A phenylalanine on one of the target's helices, with a glutamate and a histidine on neighbouring turns, marked the site. The target was an Immunity protein 30 domain-containing protein from Eubacteriales, and the binder was a 94-residue minibinder. All structures and effects of mutations were inferred from computer predictions, and none was measured.

Target sequence: MKDEIFKDLYDNRMLSNNSEIEKYEHNLNELSTNFSEEDIIRLCLTFEDKTQNSEVMFGAIHLLESLSSELAYKNTIIGVVNMYITAPEWANIIIYRLLNDEFSVQMIKCIYNRIGKNNSVRFKQILETIKKEDYDKFGKSIDVILD

Starting binder: MDALRNLLVERVRRADPDDPDLFIVIIYYVQEEGGRRRERIATVLYNQRTDEVISVEPFSPNSASLEELLELFGNSLDKLRRFLRSYVEFQGGR

Computed backbone of the complex, before any changes:
Amino acid sequence: MKDEIFKDLYDNRMLSNNSEIEKYEHNLNELSTNFSEEDIIRLCLTFEDKTQNSEVMFGAIHLLESLSSELAYKNTIIGVVNMYITAPEWANIIIYRLLNDEFSVQMIKCIYNRIGKNNSVRFKQILETIKKEDYDKFGKSIDVILD
Amino acid sequence: MDALRNLLVERVRRADPDDPDLFIVIIYYVQEEGGRRRERIATVLYNQRTDEVISVEPFSPNSASLEELLELFGNSLDKLRRFLRSYVEFQGGR
């Protein structure tokens, strides 16, 4: 059942020892056999900034990126907004990867105002912060989205 | 700070359609050092059954060596293996 999968991902997200790493990896593999857009927001909650073994969480990144529908992008932005409270460094990494992809930039431009007013406002604030901090890397892409 | 934030995109495909264990993983990333920004490509031959990095092949003048790629992973082959094995499970058919 997916509820147990997400619980185990969350409970083991510190990746502090081999047992936690193996459980996290196992549950990502199980999720991957039936992963859909509706799972994106819950998967975003399983990231952890404080782990010393962040390479393992790229499995979750790759799973998020396996879906490219309009709904996948909407749920990814919603998930990132929620993550900004608990795992802001991972939220930024997800956003950087989206901003590095021209298809993603165009999709986000089309949809970021259609994810609920609170989410749209918070996502815009996040983009403005990134633009101020790293204009040379991301400014043009952010300007495309927010224009 | 975690250097993995400089990963741009990864691509995976089977190295041989008849071999379910052997994958090519292409890793695009940014190397920042001394105020310079350099885009790098690592082309990795990986066996998922044995969990082995077989080679990191030169693809182009900006190709990374295994030693250079490992710098992203704290110079830990175990961390690179963890990164690779999660990803190939999603892309490879069995």
């Amino acid at each position: 059942m997916k509820d147990e999968i997400f619980k185990d991902l969350y409970d083991n997200r510190m990746l502090s020892n081999n047992s936690e790493i193996e459980k996290y990896e196992h549950n990502l593999n199980e999720l991957s056999t039936n992963f859909s857009e509706e799972d994106i927001i819950r998967l975003c909650l399983t990231f952890e900034d404080k782990t010393q073994n962040s390479e393992v969480m790229f499995g979750a990144i790759h799973l998020l990126e396996s879906l490219s529908s309009e709904l996948a992008y909407k749920n990814t932005i919603i998930g990132v907004v929620n993550m900004y409270i608990t795992a802001p460094e991972w939220a930024n990494i997800i956003i950087y990867r989206l901003l590095n992809d021209e298809f993603s930039v165009q999709m986000i431009k089309c949809i970021y105002n259609r994810i609920g007013k609170n989410n749209s406002v918070r996502f815009k604030q996040i983009l403005e912060t990134i633009k101020k901090e790293d204009y040379d890397k991301f400014g043009k892409s952010i300007d495309v989205i927010l224009d | 700070m975690d250097a993995l934030r400089n990963l741009l995109v990864e691509r995976v495909r089977r190295a041989d359609p008849d071999d379910p264990d052997l994958f090519i993983v292409i890793i695009y990333y940014v190397q920042e050092e001394g105020g310079r920004r350099r885009e790098r490509i690592a082309t990795v031959l990986y066996n998922q059954r044995t969990d082995e990095v077989i080679s990191v092949e030169p693809f182009s003048p900006n190709s990374a060596s295994l030693e250079e790629l490992l710098e992203l992973f704290g110079n830990s082959l175990d961390k690179l293996r963890r990164f690779l094995r999660s990803y190939v499970e999603f892309q490879g058919g069995r």

Each design was compared with the parent sequence, the best one up to that point. All mutations were in the binder.

## Design 1: positions 7 and 73

Leu7→Gln/Phe73→Glu was predicted to weaken binding greatly. In the parent, loop residue Leu7 packed on target Phe58 and made a backbone hydrogen bond to target Arg97, while Phe73 in helix 2 lay against target Glu55. The variant had no reliable pose. Lost hydrophobic packing or repulsion from Glu55 could have been responsible.

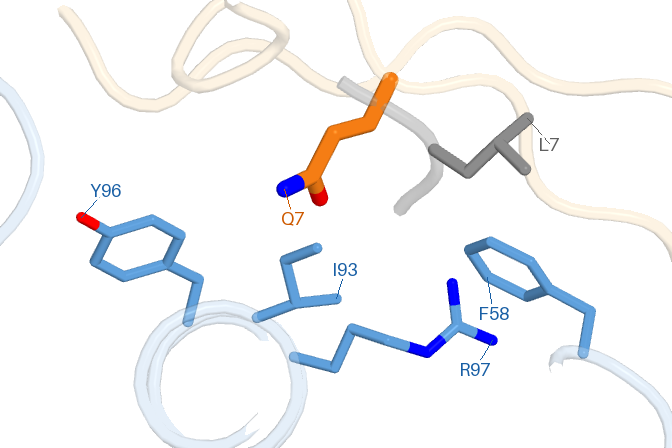
Leu7→Gln laid onto the parent's pose near target Phe58 and Arg97, with the old side chain gray, the new one orange and target residues blue. Each close-up shows one of several predicted models, with close polar atoms joined by dashes; the description keeps to bonds found in a majority of the models.

## Design 2: positions 2 and 82

For Asp2→Phe/Arg82→Val, predicted affinity fell steeply, and the binder could not be placed with confidence. Asp2 had no steady target contact, whereas Arg82 in helix 3 had hydrogen-bonded to target Asn53, packed on Val56 and formed a salt bridge with Glu55. Short, uncharged valine cannot make those polar contacts, so it was the likelier cause.

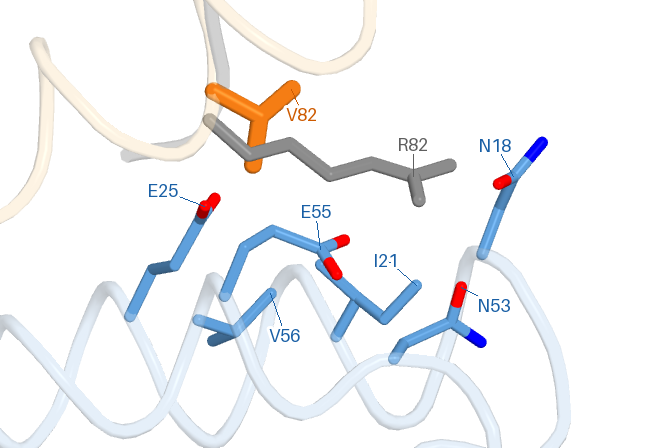
Arg82→Val laid onto the parent's pose near target Asn53, Glu55 and Val56.

## Design 3: positions 2 and 86

Asp2→Ser/Ser86→Ala brought no real change in predicted affinity. Ser2 only brushed target Ser54, and Ala86 in helix 3 grazed target Val56 and Gly59, as the serine had. Such light contacts probably left little at stake, and the starting sequence remained the parent.

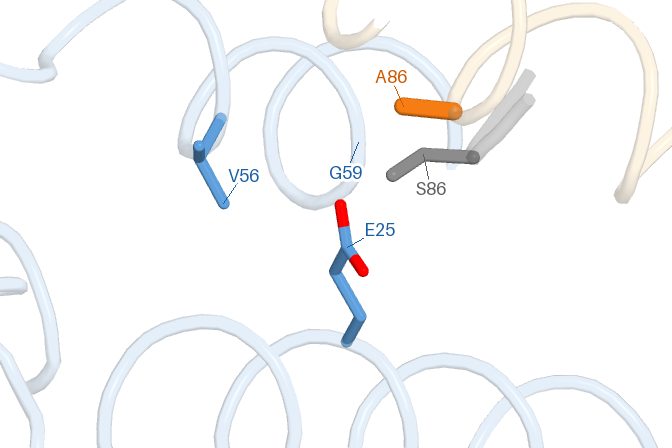
Ser86→Ala beside target Val56 and Gly59.

## Design 4: positions 7 and 73

After Leu7→Phe/Phe73→Trp, the binder was expected to hold the target far more loosely. Phe7 still packed on target Phe58 but lost the backbone hydrogen bond to Arg97, while Trp73 reached both Glu55 and Phe58. Binder residues 4, 5 and 8 also lost packing, suggesting that the larger rings displaced the N-terminal segment.

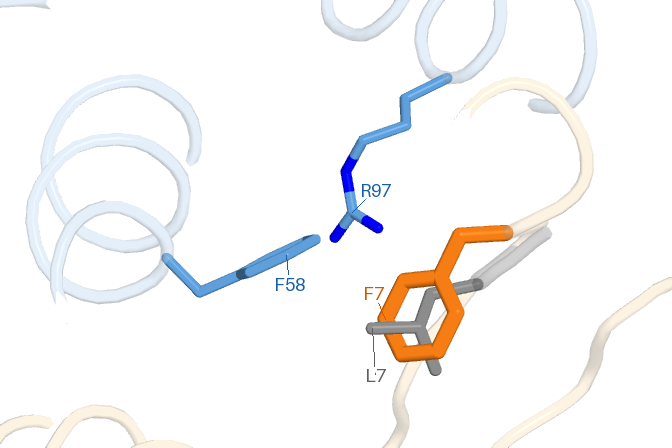
Leu7→Phe beside target Phe58 and Arg97.

## Design 5: positions 9 and 89

The Val9→Ser/Glu89→Leu variant was predicted to bind more tightly than the parent. Binder Glu89 in helix 3 had only skimmed target Asn29, whereas leucine packed against it. Ser9 in strand 1 stayed peripheral, and binder Arg5 gained packing and a hydrogen bond with target Tyr96. An uncharged side chain plausibly sat better against Asn29, though neither mutation was tested alone. Both were carried into the new parent.

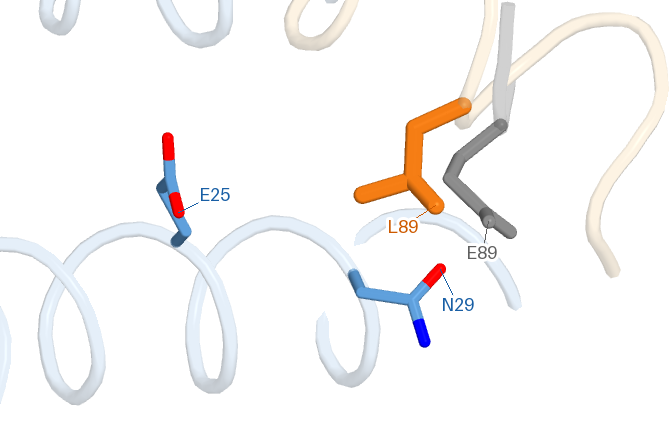
Glu89→Leu beside target Glu25 and Asn29.

## Design 6: positions 4 and 8

Swapping in Leu4→Met/Leu8→Glu left modelled binding about level. Leu4 in helix 1 had packed on target Ser54, Glu55 and Phe58, of which methionine kept only Phe58. Glu8 in strand 1 preserved the packing on target Asn100 and added a salt bridge to Lys137. Gains and losses may have cancelled, and the pair was not kept.

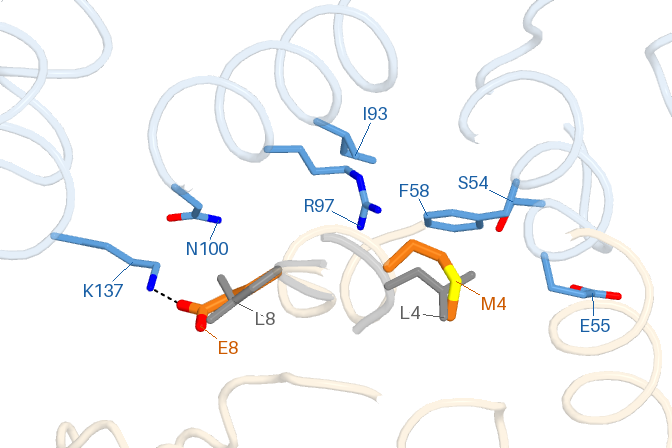
Leu4→Met/Leu8→Glu near target Phe58, Asn100 and Lys137.

## Design 7: positions 4 and 8

Leu4→Asp/Leu8→Val also left predicted binding much as it was. Asp4 hydrogen-bonded to target Ser54 and still touched Phe58, while Val8 took over the packing on Asn100. Both positions appeared tolerant, with even a charge accommodated. The parent was unchanged.

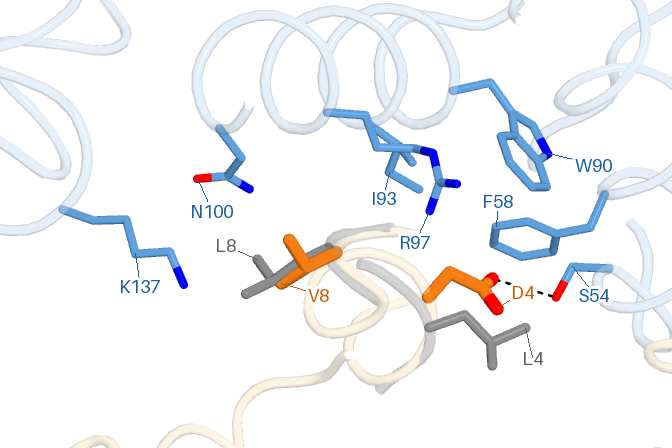
Leu4→Asp/Leu8→Val near target Ser54, Phe58 and Asn100.

## Design 8: positions 9 and 90

For Ser9→Leu/Phe90→Thr, computed affinity held steady. Leu9 merely grazed target Arg97. Phe90 in helix 3 had spanned target Leu28, Ser32, Gly59, His62 and Leu63, while threonine reached only Leu28 and Gly59. New contacts from binder Ser86 to target Glu25 and Val56 may have compensated for the missing ring. Neither mutation was kept.

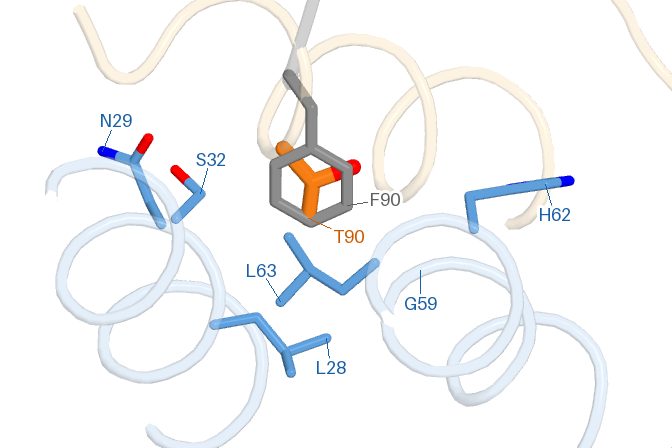
Phe90→Thr among target Leu28, Ser32, Gly59, His62 and Leu63.

## Design 9: positions 8 and 79

Leu8→Phe/Lys79→Arg gave essentially the parent's predicted affinity. Phe8 extended its packing beyond target Asn100 to Tyr96, Lys137 and Phe138. In helix 3, Arg79 kept the salt bridge to target Glu55 but traded hydrogen bonds with the Gln52 backbone and Asn53 for one with Ser54. The conserved charge probably mattered, and the broader packing brought no net gain, so the parent stood.

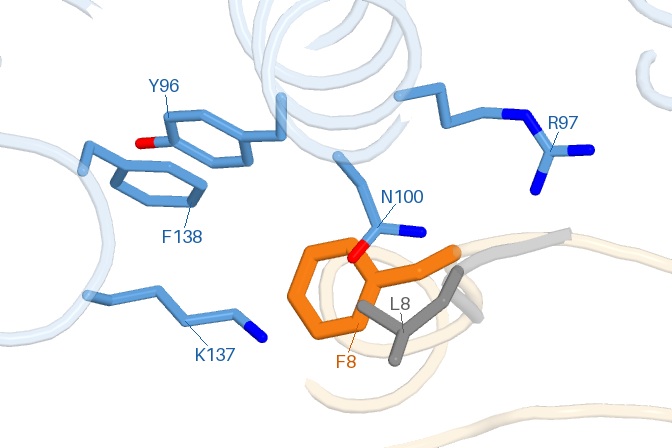
Leu8→Phe among target Tyr96, Asn100, Lys137 and Phe138.

## Design 10: positions 73 and 87

After Phe73→Asn/Tyr87→His, the modelled grip on the target was far looser. Asn73 gave up packing on target Glu55 for a hydrogen bond to the Gln52 backbone. His87 in helix 3 kept tyrosine's contact with target His62, adding a backbone hydrogen bond to it and packing on Phe58. Since position 87 gained contacts, losing the Phe73 ring seemed the likelier cause.

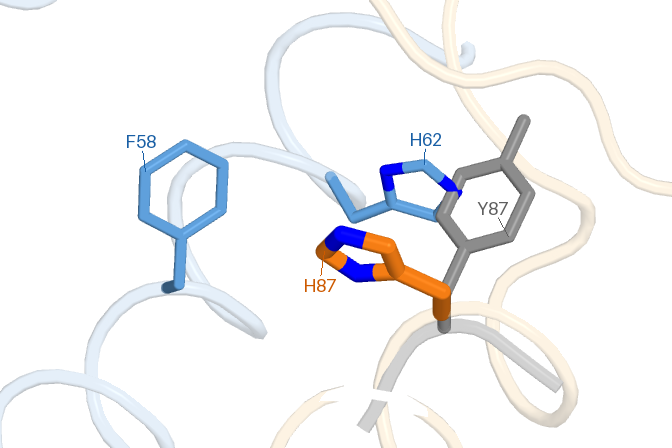
Tyr87→His beside target Phe58 and His62.

## Design 11: positions 85 and 90

The Arg85→Asp/Phe90→Asn variant was expected to bind much less tightly, and no dependable pose emerged. Arg85 in helix 3 had formed a salt bridge with target Glu25, which aspartate would repel. Asn90 would bring an amide to the target's Leu28 and Leu63. Because threonine had been tolerated at 90, charge reversal was the stronger suspect.

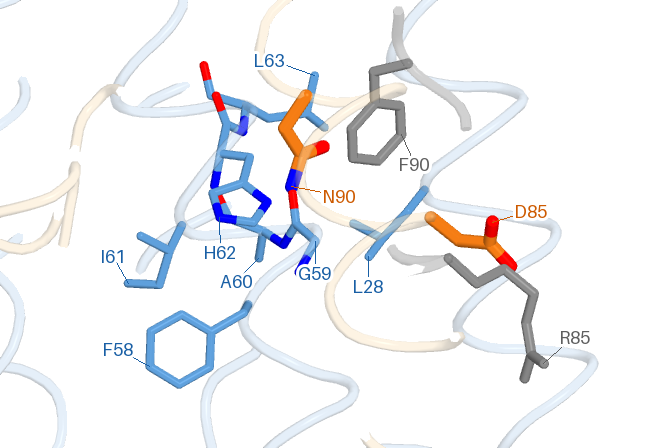
Arg85→Asp/Phe90→Asn laid onto the parent's pose near target Leu28, Gly59, His62 and Leu63.

## Design 12: positions 5 and 85

Swapping in Arg5→Phe/Arg85→Tyr made a far weaker predicted binder. Phe5 in helix 1 packed on target Glu89, Asn92, Ile93 and Tyr96 but could not keep arginine's hydrogen bond to Tyr96. Tyr85 touched target Glu25 without a salt bridge, and binder Arg37 lost its own with target Asp134. Aromatic packing apparently did not replace the charged contacts.

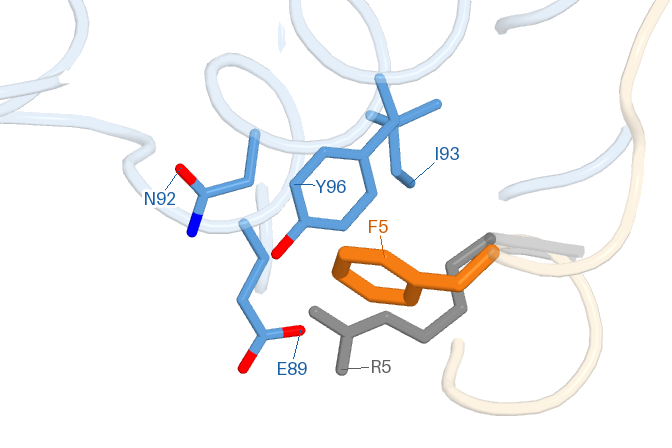
Arg5→Phe among target Glu89, Asn92, Ile93 and Tyr96.

## Design 13: positions 73 and 83

Phe73→Arg/Phe83→Val sharply worsened predicted binding and left the pose uncertain. Phe83 in helix 3 had packed on target Phe58 and His62, a span valine was probably too short to cover. Arg73 offered a charge complementary to target Glu55 but removed another ring, so either mutation could have been at fault.

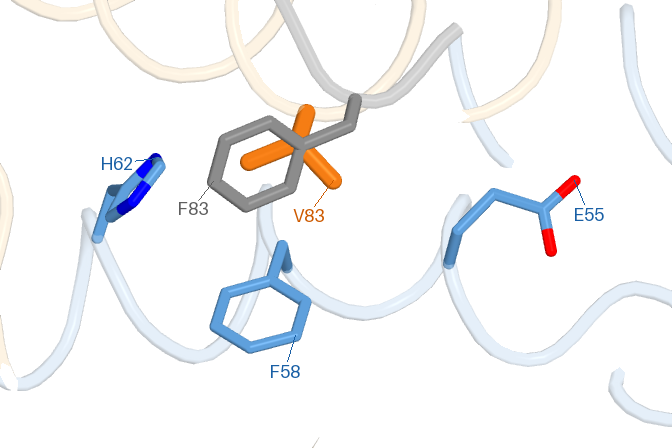
Phe83→Val near target Glu55, Phe58 and His62.

## Design 14: positions 4 and 87

For Leu4→Tyr/Tyr87→Ala, predicted affinity improved. Tyr4 covered the same target residues as leucine, Ser54, Glu55 and Phe58, with a broader face. Ala87 still packed on target His62 and gained a backbone hydrogen bond to it. Binder Ser86 also hydrogen-bonded to His62, and Phe90 reached target Asn29, although Arg5 lost some contacts. The smaller side chain may have let helix 3 settle closer, but the two effects were not separated. This became the parent sequence.

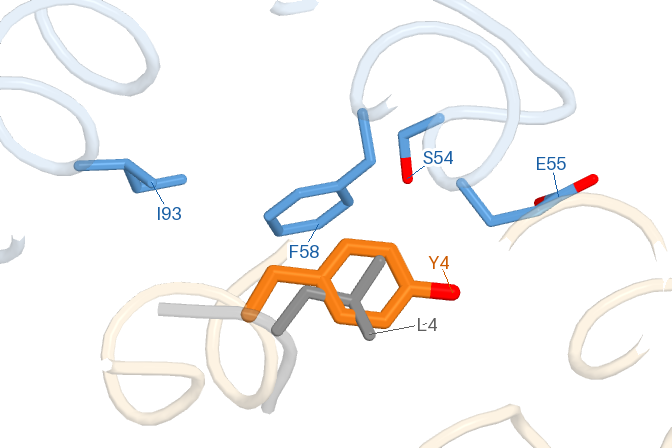
Leu4→Tyr beside target Ser54, Glu55 and Phe58.

## Design 15: positions 10 and 79

Glu10→Lys/Lys79→Gln brought a large loss in predicted affinity. Glu10 in strand 1 had hydrogen-bonded to target His62 and paired with Arg97, despite lying near Glu65. Lys10 paired with Glu65 instead and faced a like charge in Arg97. Gln79 still packed on target Glu55 but lost the salt bridge and the hydrogen bond to Asn53. The original charges appeared to fit better.

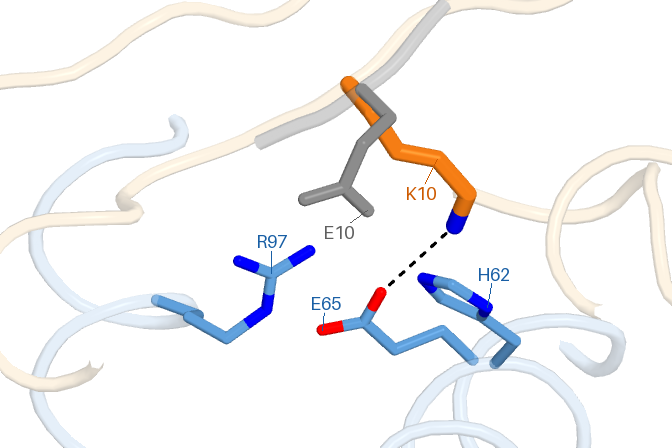
Glu10→Lys among target His62, Glu65 and Arg97.

## What the predictions favored

Design 14 was the best overall, carrying Leu4→Tyr/Val9→Ser/Tyr87→Ala/Glu89→Leu. Its interface was modelled with confidence, and it was predicted to bind far better than the start.

Final binder: MDAYRNLLSERVRRADPDDPDLFIVIIYYVQEEGGRRRERIATVLYNQRTDEVISVEPFSPNSASLEELLELFGNSLDKLRRFLRSAVLFQGGR

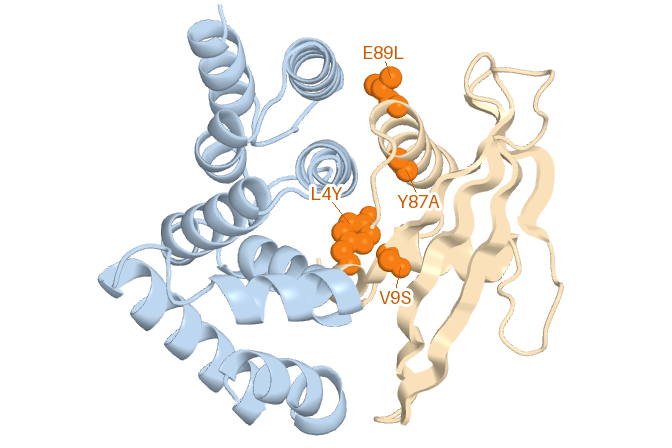
The final complex, with the target pale blue, the binder pale orange and side chains differing from the start as orange spheres.

The predictions favored hydrophobic cover for target Phe58 and His62, supplied by binder Tyr4, Leu7, Phe83 and Phe90, with a small residue at 87 and leucine at 89 against target Asn29. They also favored matched charges: binder Lys79 and Arg82 at target Glu55, Arg85 at Glu25, and Glu10 at Arg97. Binder positions 4, 8 and 9 accepted varied side chains, and 90 accepted threonine.

Because mutations came in pairs, individual effects remained inferences. Still, every design that replaced Phe73 or Leu7, or removed or reversed one of those charges, was predicted to bind far worse. Those were the changes to avoid, even when the replacement offered more contacts.